# Fitting a helical minibinder to an HD domain protein

How do you cover an oily protein surface without stranding the polar groups scattered across it? This site, on an HD domain-containing protein from Eubacteriales, posed that problem: aromatic and aliphatic side chains lay among threonines, lysines and arginines, mostly on helices. The starting binder faced them with two helices in a chain of 63 residues.

Target sequence: MMNNFTEQDRIEQFKKVMKPCMPYKFHWEFVDILKEKGFFTAPASIHHHGAYSGALFDHSLAVTNSLLSLTKRLELKWQDERSPLIVGMFHDLCKVDNYTRTDNEAWEYNNATLLPGHGDKSVIMLQQYMRLTEEEMLCIRWHMGAFDDKENWNSYGRAVTNFPNVLYTHTADMIAARILGV

Starting binder: MDEEELEKAYEKYERALERLVEALENTDDKKVAKKAADEYAKAEKELRELLGRLYDEEERRRR

Modelled complex:
């Protein structure tokens, strides 16, 4: 149950999953930054299944695992071996400050944020701490796929054409949503 | 009519995604997983091309 899984449990799971990224310039100092930003305690939404402390991390982990499964089963080729881990884990980093806890322990939108956005916000935030490949940036930027804003549909299509893993990042996100309901 | 075509494309996409998930969970045959992935990719491509055409038509009307 979600109540049995603590913030520290999620931090330890994160470290275990991300250990293969260490040779590719992933730095453990970033874990403390993620904790301070609320990555391990933020919800995934204000409604129903994603409205609990830690749901953002749980969703991000589910997407990561789905993307690793797709990579293995479909023999997907990534420009950098770390990329499914980076893309899966951080595609929704933008959500760390989307929500705030109400007085009655529910969640509401945080109106005080200084940086709006979705995938573009996640790329901006992540680039402060690591250099992303072009493929990683595009996978994160376009992870909403066909559910992105209509003015972006053609740009998404060109991204998929040039970087097929953009499609499978979106696909992993959809698979996680159907399995976890987050 | 555009709404009906779009609804059908989203339904085809969702069915193809469901079949892909089932194939990945079954794990008995790589050909089944690959075929499901190819059908999903085709359905998704048809959806995104339709969306792009609809957006392009809307933008031309605004000019």
């Amino acid at each position: 149950m979600m109540n049995n899984f603590t913030e520290q449990d999620r931090i330890e799971q994160f470290k275990k999953v991300m250990k293969p990224c260490m040779p590719y310039k992933f730095h453990w100092e970033f874990v403390d930054i993620l904790k301070e930003k609320g990555f391990f305690t933020a919800p995934a939404s204000i409604h129903h299944h994603g409205a609990y402390s830690g749901a953002l991390f749980d969703h991000s982990l589910a997407v990561t695992n789905s993307l690793l499964s797709l990579t293995k089963r479909l023999e997907l080729k990534w420009q950098d071996e770390r990329s499914p881990l980076i893309v899966g884990m951080f595609h929704d980093l933008c959500k760390v400050d989307n929500y705030t806890r109400t007085d009655n322990e529910a969640w509401e939108y945080n109106n005080a944020t200084l940086l709006p956005g979705h995938g573009d916000k996640s790329v901006i935030m992540l680039q402060q701490y690591m250099r992303l490949t072009e493929e990683e940036m595009l996978c994160i930027r376009w992870h909403m796929g066909a559910f992105d804003d209509k003015e972006n549909w053609n740009s998404y299509g060109r991204a998929v054409t040039n970087f097929p893993n953009v499609l499978y990042t979106h696909t992993a996100d959809m698979i996680a949503a159907r399995i976890l309901g987050v | 009519m555009d709404e009906e075509e779009l609804e059908k494309a989203y339904e085809k996409y969702e069915r193809a995604l469901e079949r892909l998930v089932e194939a990945l969970e079954n794990t008995d045959d790589k050909k089944v997983a690959k075929k499901a992935a190819d059908e999903y990719a085709k359905a998704e491509k048809e959806l995104r091309e339709l969306l792009g055409r609809l957006y392009d038509e809307e933008e031309r009307r605004r000019r």

Every structure and binding outcome here was computed, and nothing was measured. Each mutant was built on the best design so far, the baseline, and compared with it. Residues numbered above 63 belong to the target, and the rest to the binder.

## 1. E18Y/R48G/L51F

Glu18, on the binder's first helix, had no lasting contact. On the second, Arg48 lay against the target's Tyr156 and Val160, and Leu51 against Ala146 and Trp153. Together, the changes hurt predicted binding badly.

Tyr18 reached Ile179, Phe51 traded Trp153 for Lys150, and Gly48 made only a backbone hydrogen bond to Trp153. Removing arginine's long side chain may have been costly, though the blame could not be divided.

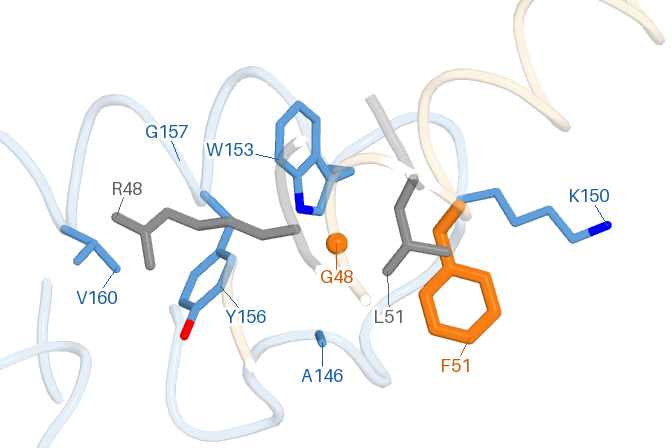
L51F and R48G near Ala146, Trp153 and Tyr156, with old side chains gray, new ones orange and target residues blue. These views use one predicted model apiece and draw its polar contacts as dashes; the text goes by what most predictions agree on, which may be fewer bonds.

## 2. D56L

Asp56, on the second helix, hydrogen-bonded to the target's Asn154. With leucine there, the predicted binding worsened.

Leu56 only grazed Asn154. A hydrocarbon side chain cannot accept a hydrogen bond from an amide, which probably explains the loss.

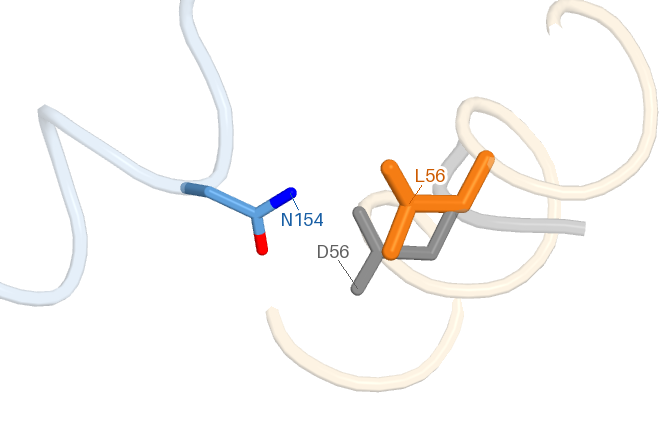
D56L beside the target's Asn154.

## 3. L20I

Leu20, on the first helix, brushed the target's Leu70 and Thr171. The isoleucine mutant was predicted to bind far more loosely.

Ile20 brushed the same pair plus Ile175, so the contacts did not explain the drop. Isoleucine branches next to the backbone and may have fitted the helix less comfortably.

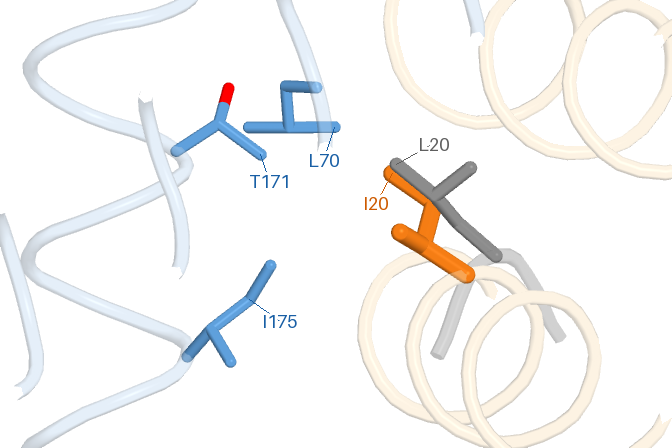
L20I near the target's Leu70, Thr171 and Ile175.

## 4. Y10S/L17V/D56K

Tyr10 rested on the target's Phe147, Leu17 rested on Met174, and Asp56 bonded to Asn154. The prediction was that replacing all three weakened binding severely.

The binder could not be placed reliably, leaving no new contacts to read. Shrinking two nonpolar contacts while reversing a charge plausibly removed too much support at once.

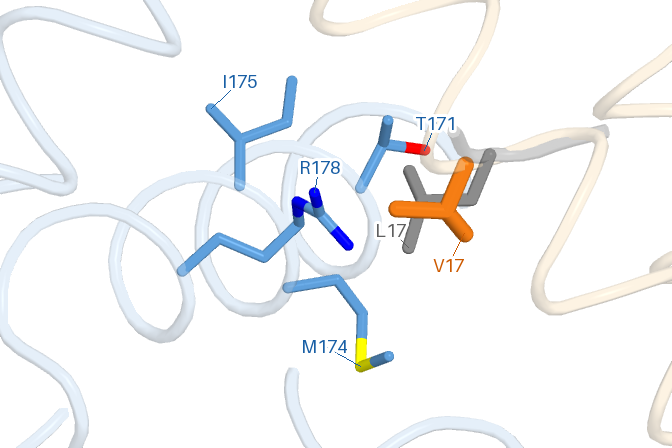
L17V with the target's Thr171, Met174, Ile175 and Arg178.

## 5. Y40N/E44F/G52Y

Along the second helix, Tyr40 covered the target's Leu167 and Thr171, hydrogen-bonding to the latter. Glu44 touched Leu167 and bonded to Tyr156, while Gly52 skimmed Trp153 and Asn154. These changes sharply reduced modelled binding.

Phe44 spread across Gly145, Ala146, Tyr156, Leu167 and His170, and Tyr52 met Trp153. But Asn40 hardly reached Thr171, and Tyr13 lost its hydrogen bond to His170. The added rings apparently could not repay the lost packing and polar bonds.

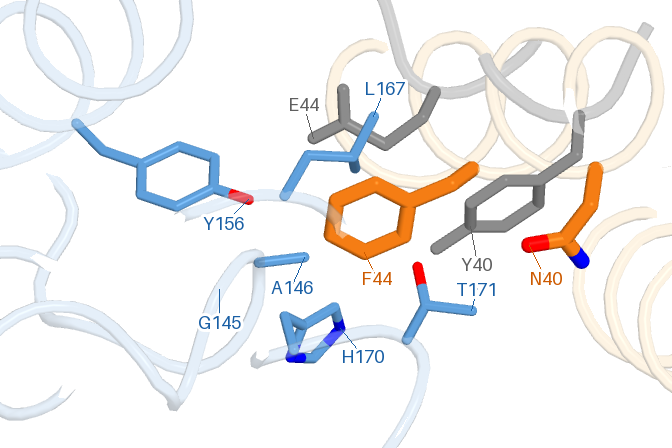
E44F and Y40N among target residues including Tyr156, Leu167, His170 and Thr171.

## 6. A37G

Ala37, on the second helix, pressed its methyl group against the target's Leu74. Changing it to glycine helped predicted binding, and this mutant became the baseline.

Gly37 made only glancing contact with Leu74 and Tyr168. Glycine usually destabilizes a helix, but here losing the methyl may have let the two proteins settle together more comfortably.

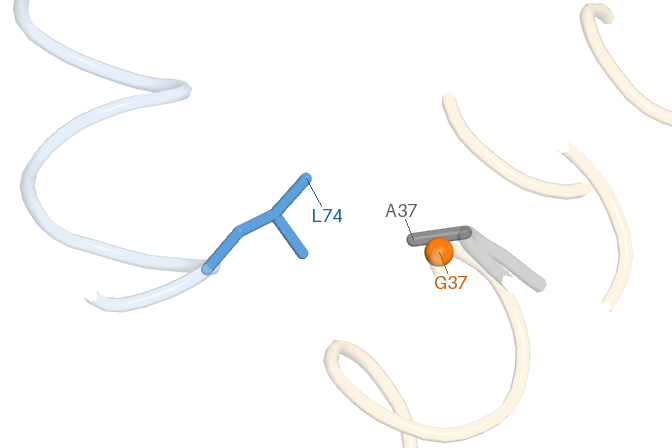
A37G next to the target's Leu74.

## 7. A33V/E44N/R48F

Ala33 touched the target's Arg73, Glu44 bonded to Tyr156 and touched Leu167, and Arg48 lay over Tyr156 and Val160. The computed verdict was that binding worsened.

Val33 added Leu74, while Asn44 kept Leu167 but lost the Tyr156 bond. Phe48 left Val160 for Gly145, Ala146 and Trp153, still touching Tyr156. The Tyr13 bond to His170 also vanished, so lost hydrogen bonds may have outweighed the extra packing.

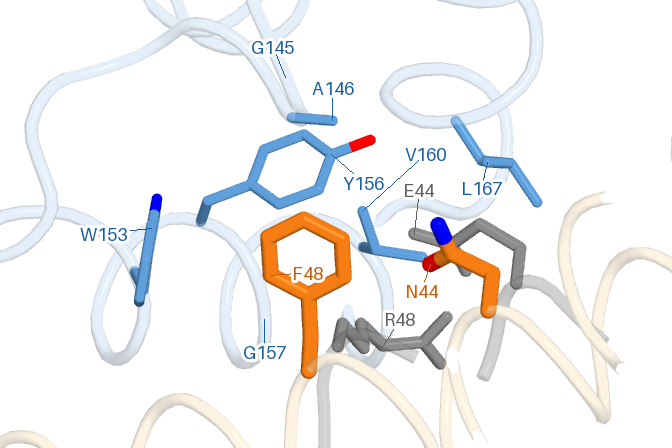
R48F and E44N near the target's Ala146, Trp153, Tyr156, Val160 and Leu167.

## 8. L17Y/Y40I/L51V

Leu17 contacted the target's Met174, Tyr40 held Leu167 and Thr171, and Leu51 sat against Ala146 and Trp153. The triple mutant was expected to bind much more loosely.

Tyr17 added Thr171, but Ile40 lost consistent contact with the target. Val51 exchanged Ala146 for Lys150, and the salt bridge from Glu58 to Lys150 disappeared. Two shorter, beta-branched side chains may have filled the interface poorly, though neither was tested alone.

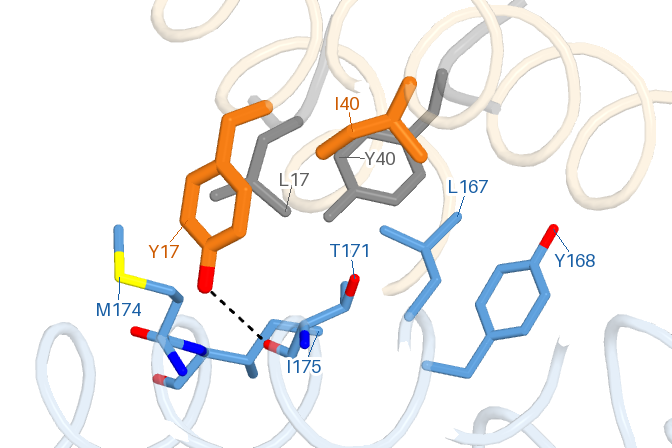
L17Y and Y40I facing the target's Leu167, Tyr168, Thr171, Met174 and Ile175.

## 9. R48F

This time Arg48, lying across the target's Tyr156 and Val160, was the only residue changed. The models suggested that phenylalanine greatly weakened binding.

The ring again lay against Gly145, Ala146, Trp153 and Tyr156. Both the Tyr13 bond to His170 and the Glu58 bridge to Lys150 were lost. Arginine's flexible stem and polar tip probably suited this spot better than a rigid ring, consistent with the setbacks whenever it was replaced.

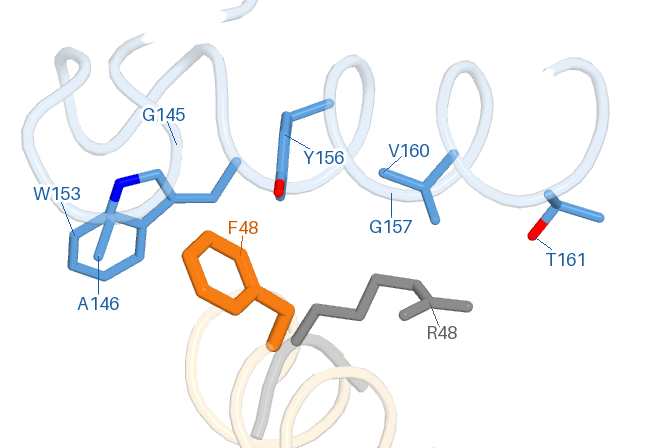
R48F among target residues including Ala146, Trp153, Tyr156 and Val160.

## 10. L17F/E44N/L51K

Leu17 touched the target's Met174, Glu44 met Tyr156 and Leu167, and Leu51 leaned on Ala146 and Trp153. This combination boosted predicted binding and was carried forward, with A37G, as the baseline.

Phe17 spanned Thr171, Met174 and Ile175. Lys51 stayed against Trp153 and hydrogen-bonded to the Ala146 backbone, a fitting job for an oily stem ending in an amine. Asn44 kept only Leu167.

Elsewhere, Tyr10 and Tyr13 gained Ala146 and Tyr40 gained Tyr168, although Tyr13 lost its His170 bond. Broader nonpolar coverage was a plausible cause, but the credit belonged to the three changes together.

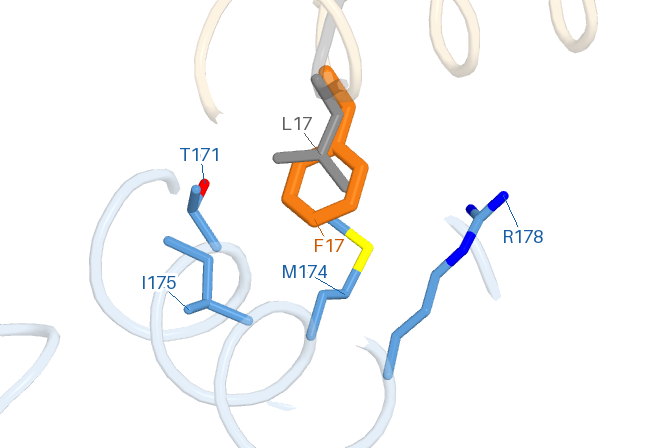
L17F beside the target's Thr171, Met174, Ile175 and Arg178.

## 11. E5L/K30Q/A33V

Glu5 had no persistent target partner, Lys30 formed a salt bridge with the target's Glu75, and Ala33 now just brushed Arg73 and Leu74. The changes neither helped nor hurt predicted binding appreciably, so the baseline stayed.

Gln30 hydrogen-bonded to Glu75 and the Arg73 backbone, perhaps making up for the salt bridge. Val33 settled against Arg73, and Leu5 remained out of contact.

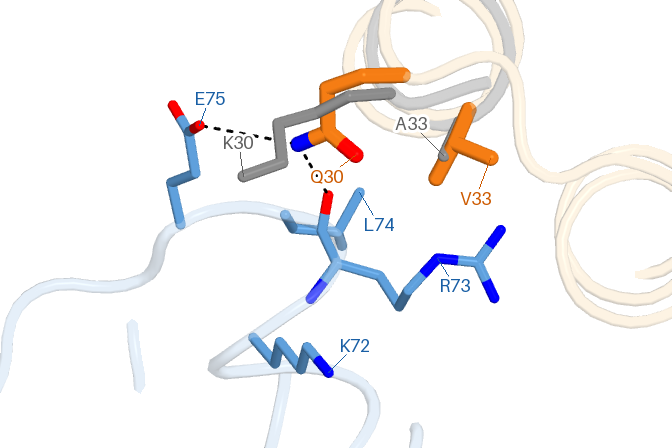
K30Q and A33V near the target's Lys72, Arg73, Leu74 and Glu75.

## 12. A33V/Y40L/R63Q

Ala33 skimmed the target's Arg73 and Leu74, and the terminal Arg63 had no regular partner. Tyr40 covered Leu167, Tyr168 and Thr171, with a hydrogen bond to Thr171. Predicted binding held roughly steady, and the changes were not kept.

Leu40 retained only packing against Thr171. Val33 met Arg73, Gln63 stayed unengaged, and Asn44 gained a bond to Tyr156. Tyrosine's hydroxyl thus seemed dispensable here, perhaps because leucine maintained a contact that asparagine and isoleucine had largely lost in earlier mutants.

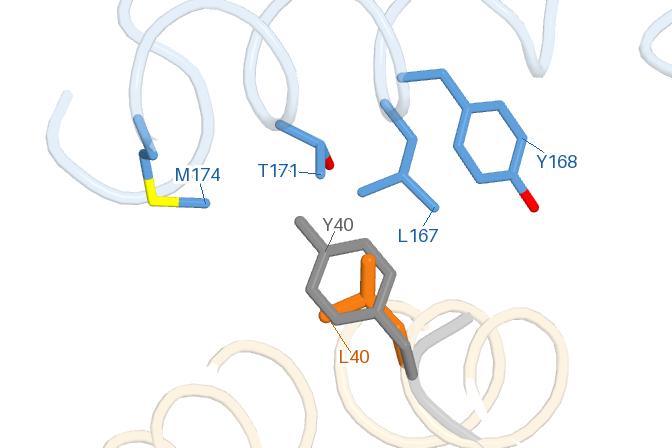
Y40L opposite the target's Leu167, Tyr168, Thr171 and Met174.

## 13. V21Y/A23E/N44R

On the first helix, Val21 lightly touched the target's Ile175 and Ala23 grazed Arg73. On the second, Asn44 rested on Leu167. This mutant was modelled to bind more loosely.

Tyr21 reached Ile175 and Ile179, while Glu23 and Arg44 added nothing. Tyr13, Glu14 and Phe17 all engaged Arg178, but Tyr10 lost Ala146 and Phe147. The first helix may have shifted, giving up a useful anchor.

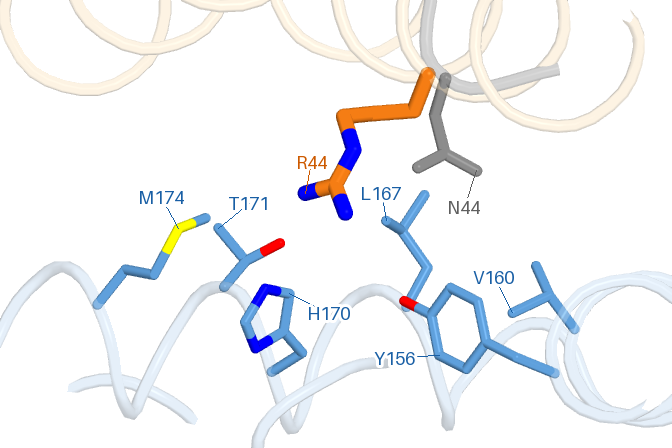
N44R near target residues including Tyr156, Val160, Leu167 and His170.

## 14. L50I

Leu50, on the second helix, made no sustained contact with the target. Isoleucine there left expected binding essentially unchanged and was not adopted.

Ile50 was equally uninvolved. The swap that had been costly at position 20 was probably tolerated because this position lay outside the interface.

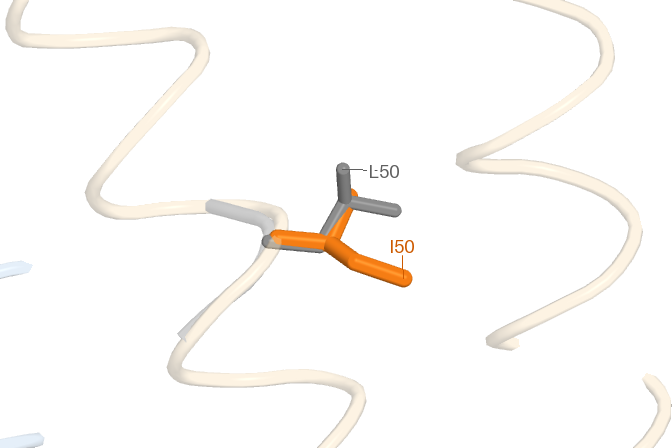
L50I, with no target residue close enough to be drawn.

## 15. E25Y/L47I/K51L

Glu25 lacked a stable partner, Leu47 brushed the target's Ala146, and Lys51 bonded to the Ala146 backbone while lying against Trp153. The changes left computed binding about where it was, and the baseline stood.

Tyr25 grazed Ser66, Ile175 and Leu180. Ile47 and Leu51 both met Phe147, with Leu51 keeping Trp153, and Glu14 formed a salt bridge with Arg178. Tyr10 and Tyr13 lost Ala146. The gains and losses may have cancelled, suggesting that lysine was not the only workable choice at 51.

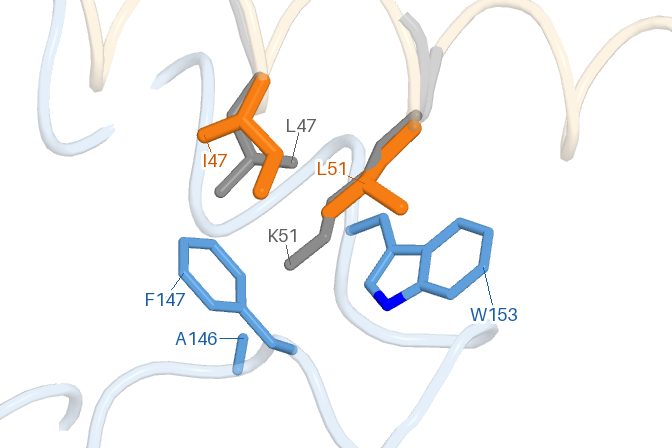
K51L and L47I beside the target's Ala146, Phe147 and Trp153.

## What the target wants

The best design was mutant 10, carrying L17F/A37G/E44N/L51K. It was predicted to bind far better than the starting design, with a confidently modelled interface.

Final binder: MDEEELEKAYEKYERAFERLVEALENTDDKKVAKKAGDEYAKANKELRELKGRLYDEEERRRR

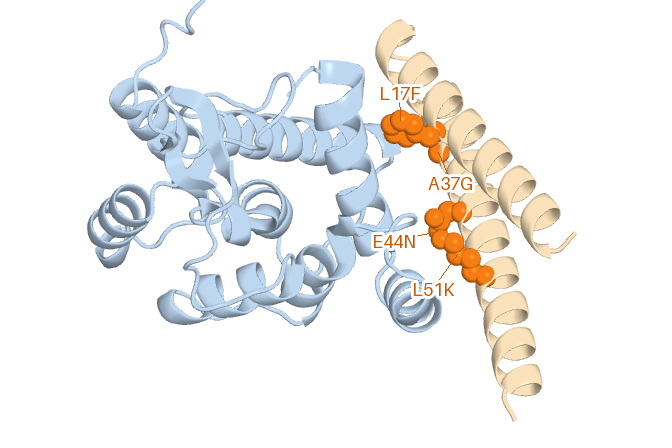
The final complex, with the target pale blue, the binder pale orange and side chains that differ from the start as orange spheres.

On the binder's first helix, the predictions favored aromatic coverage: Tyr10 at the target's Ala146 and Phe147, Tyr13 at Ala146 and Met174, and Phe17 across Thr171, Met174 and Ile175. Leucine was preferred to isoleucine at 20.

On the second helix, they favored glycine at 37 near Leu74, tyrosine or leucine at 40 against Thr171, and lysine or leucine at 51 against Trp153. Asparagine sufficed at 44. Arginine was the preferred residue at 48, where in the final model it lay along Tyr156, Gly157 and Val160 and hydrogen-bonded to Thr161 and the Gly157 backbone.

Polar contacts completed the modelled interface. Salt bridges joined Glu18 to Arg178, Lys30 and Lys34 to Glu75, and Glu58 to Lys150, while Leu24 and Thr27 made backbone hydrogen bonds to Arg73.

The predictions argued against phenylalanine at 48, leucine in place of Asp56, and combinations that shrank several anchoring side chains or pulled Tyr10 off its patch. Extra oily contact was not enough by itself: the favored designs matched each side chain's shape to its patch and kept partners for the polar groups around it.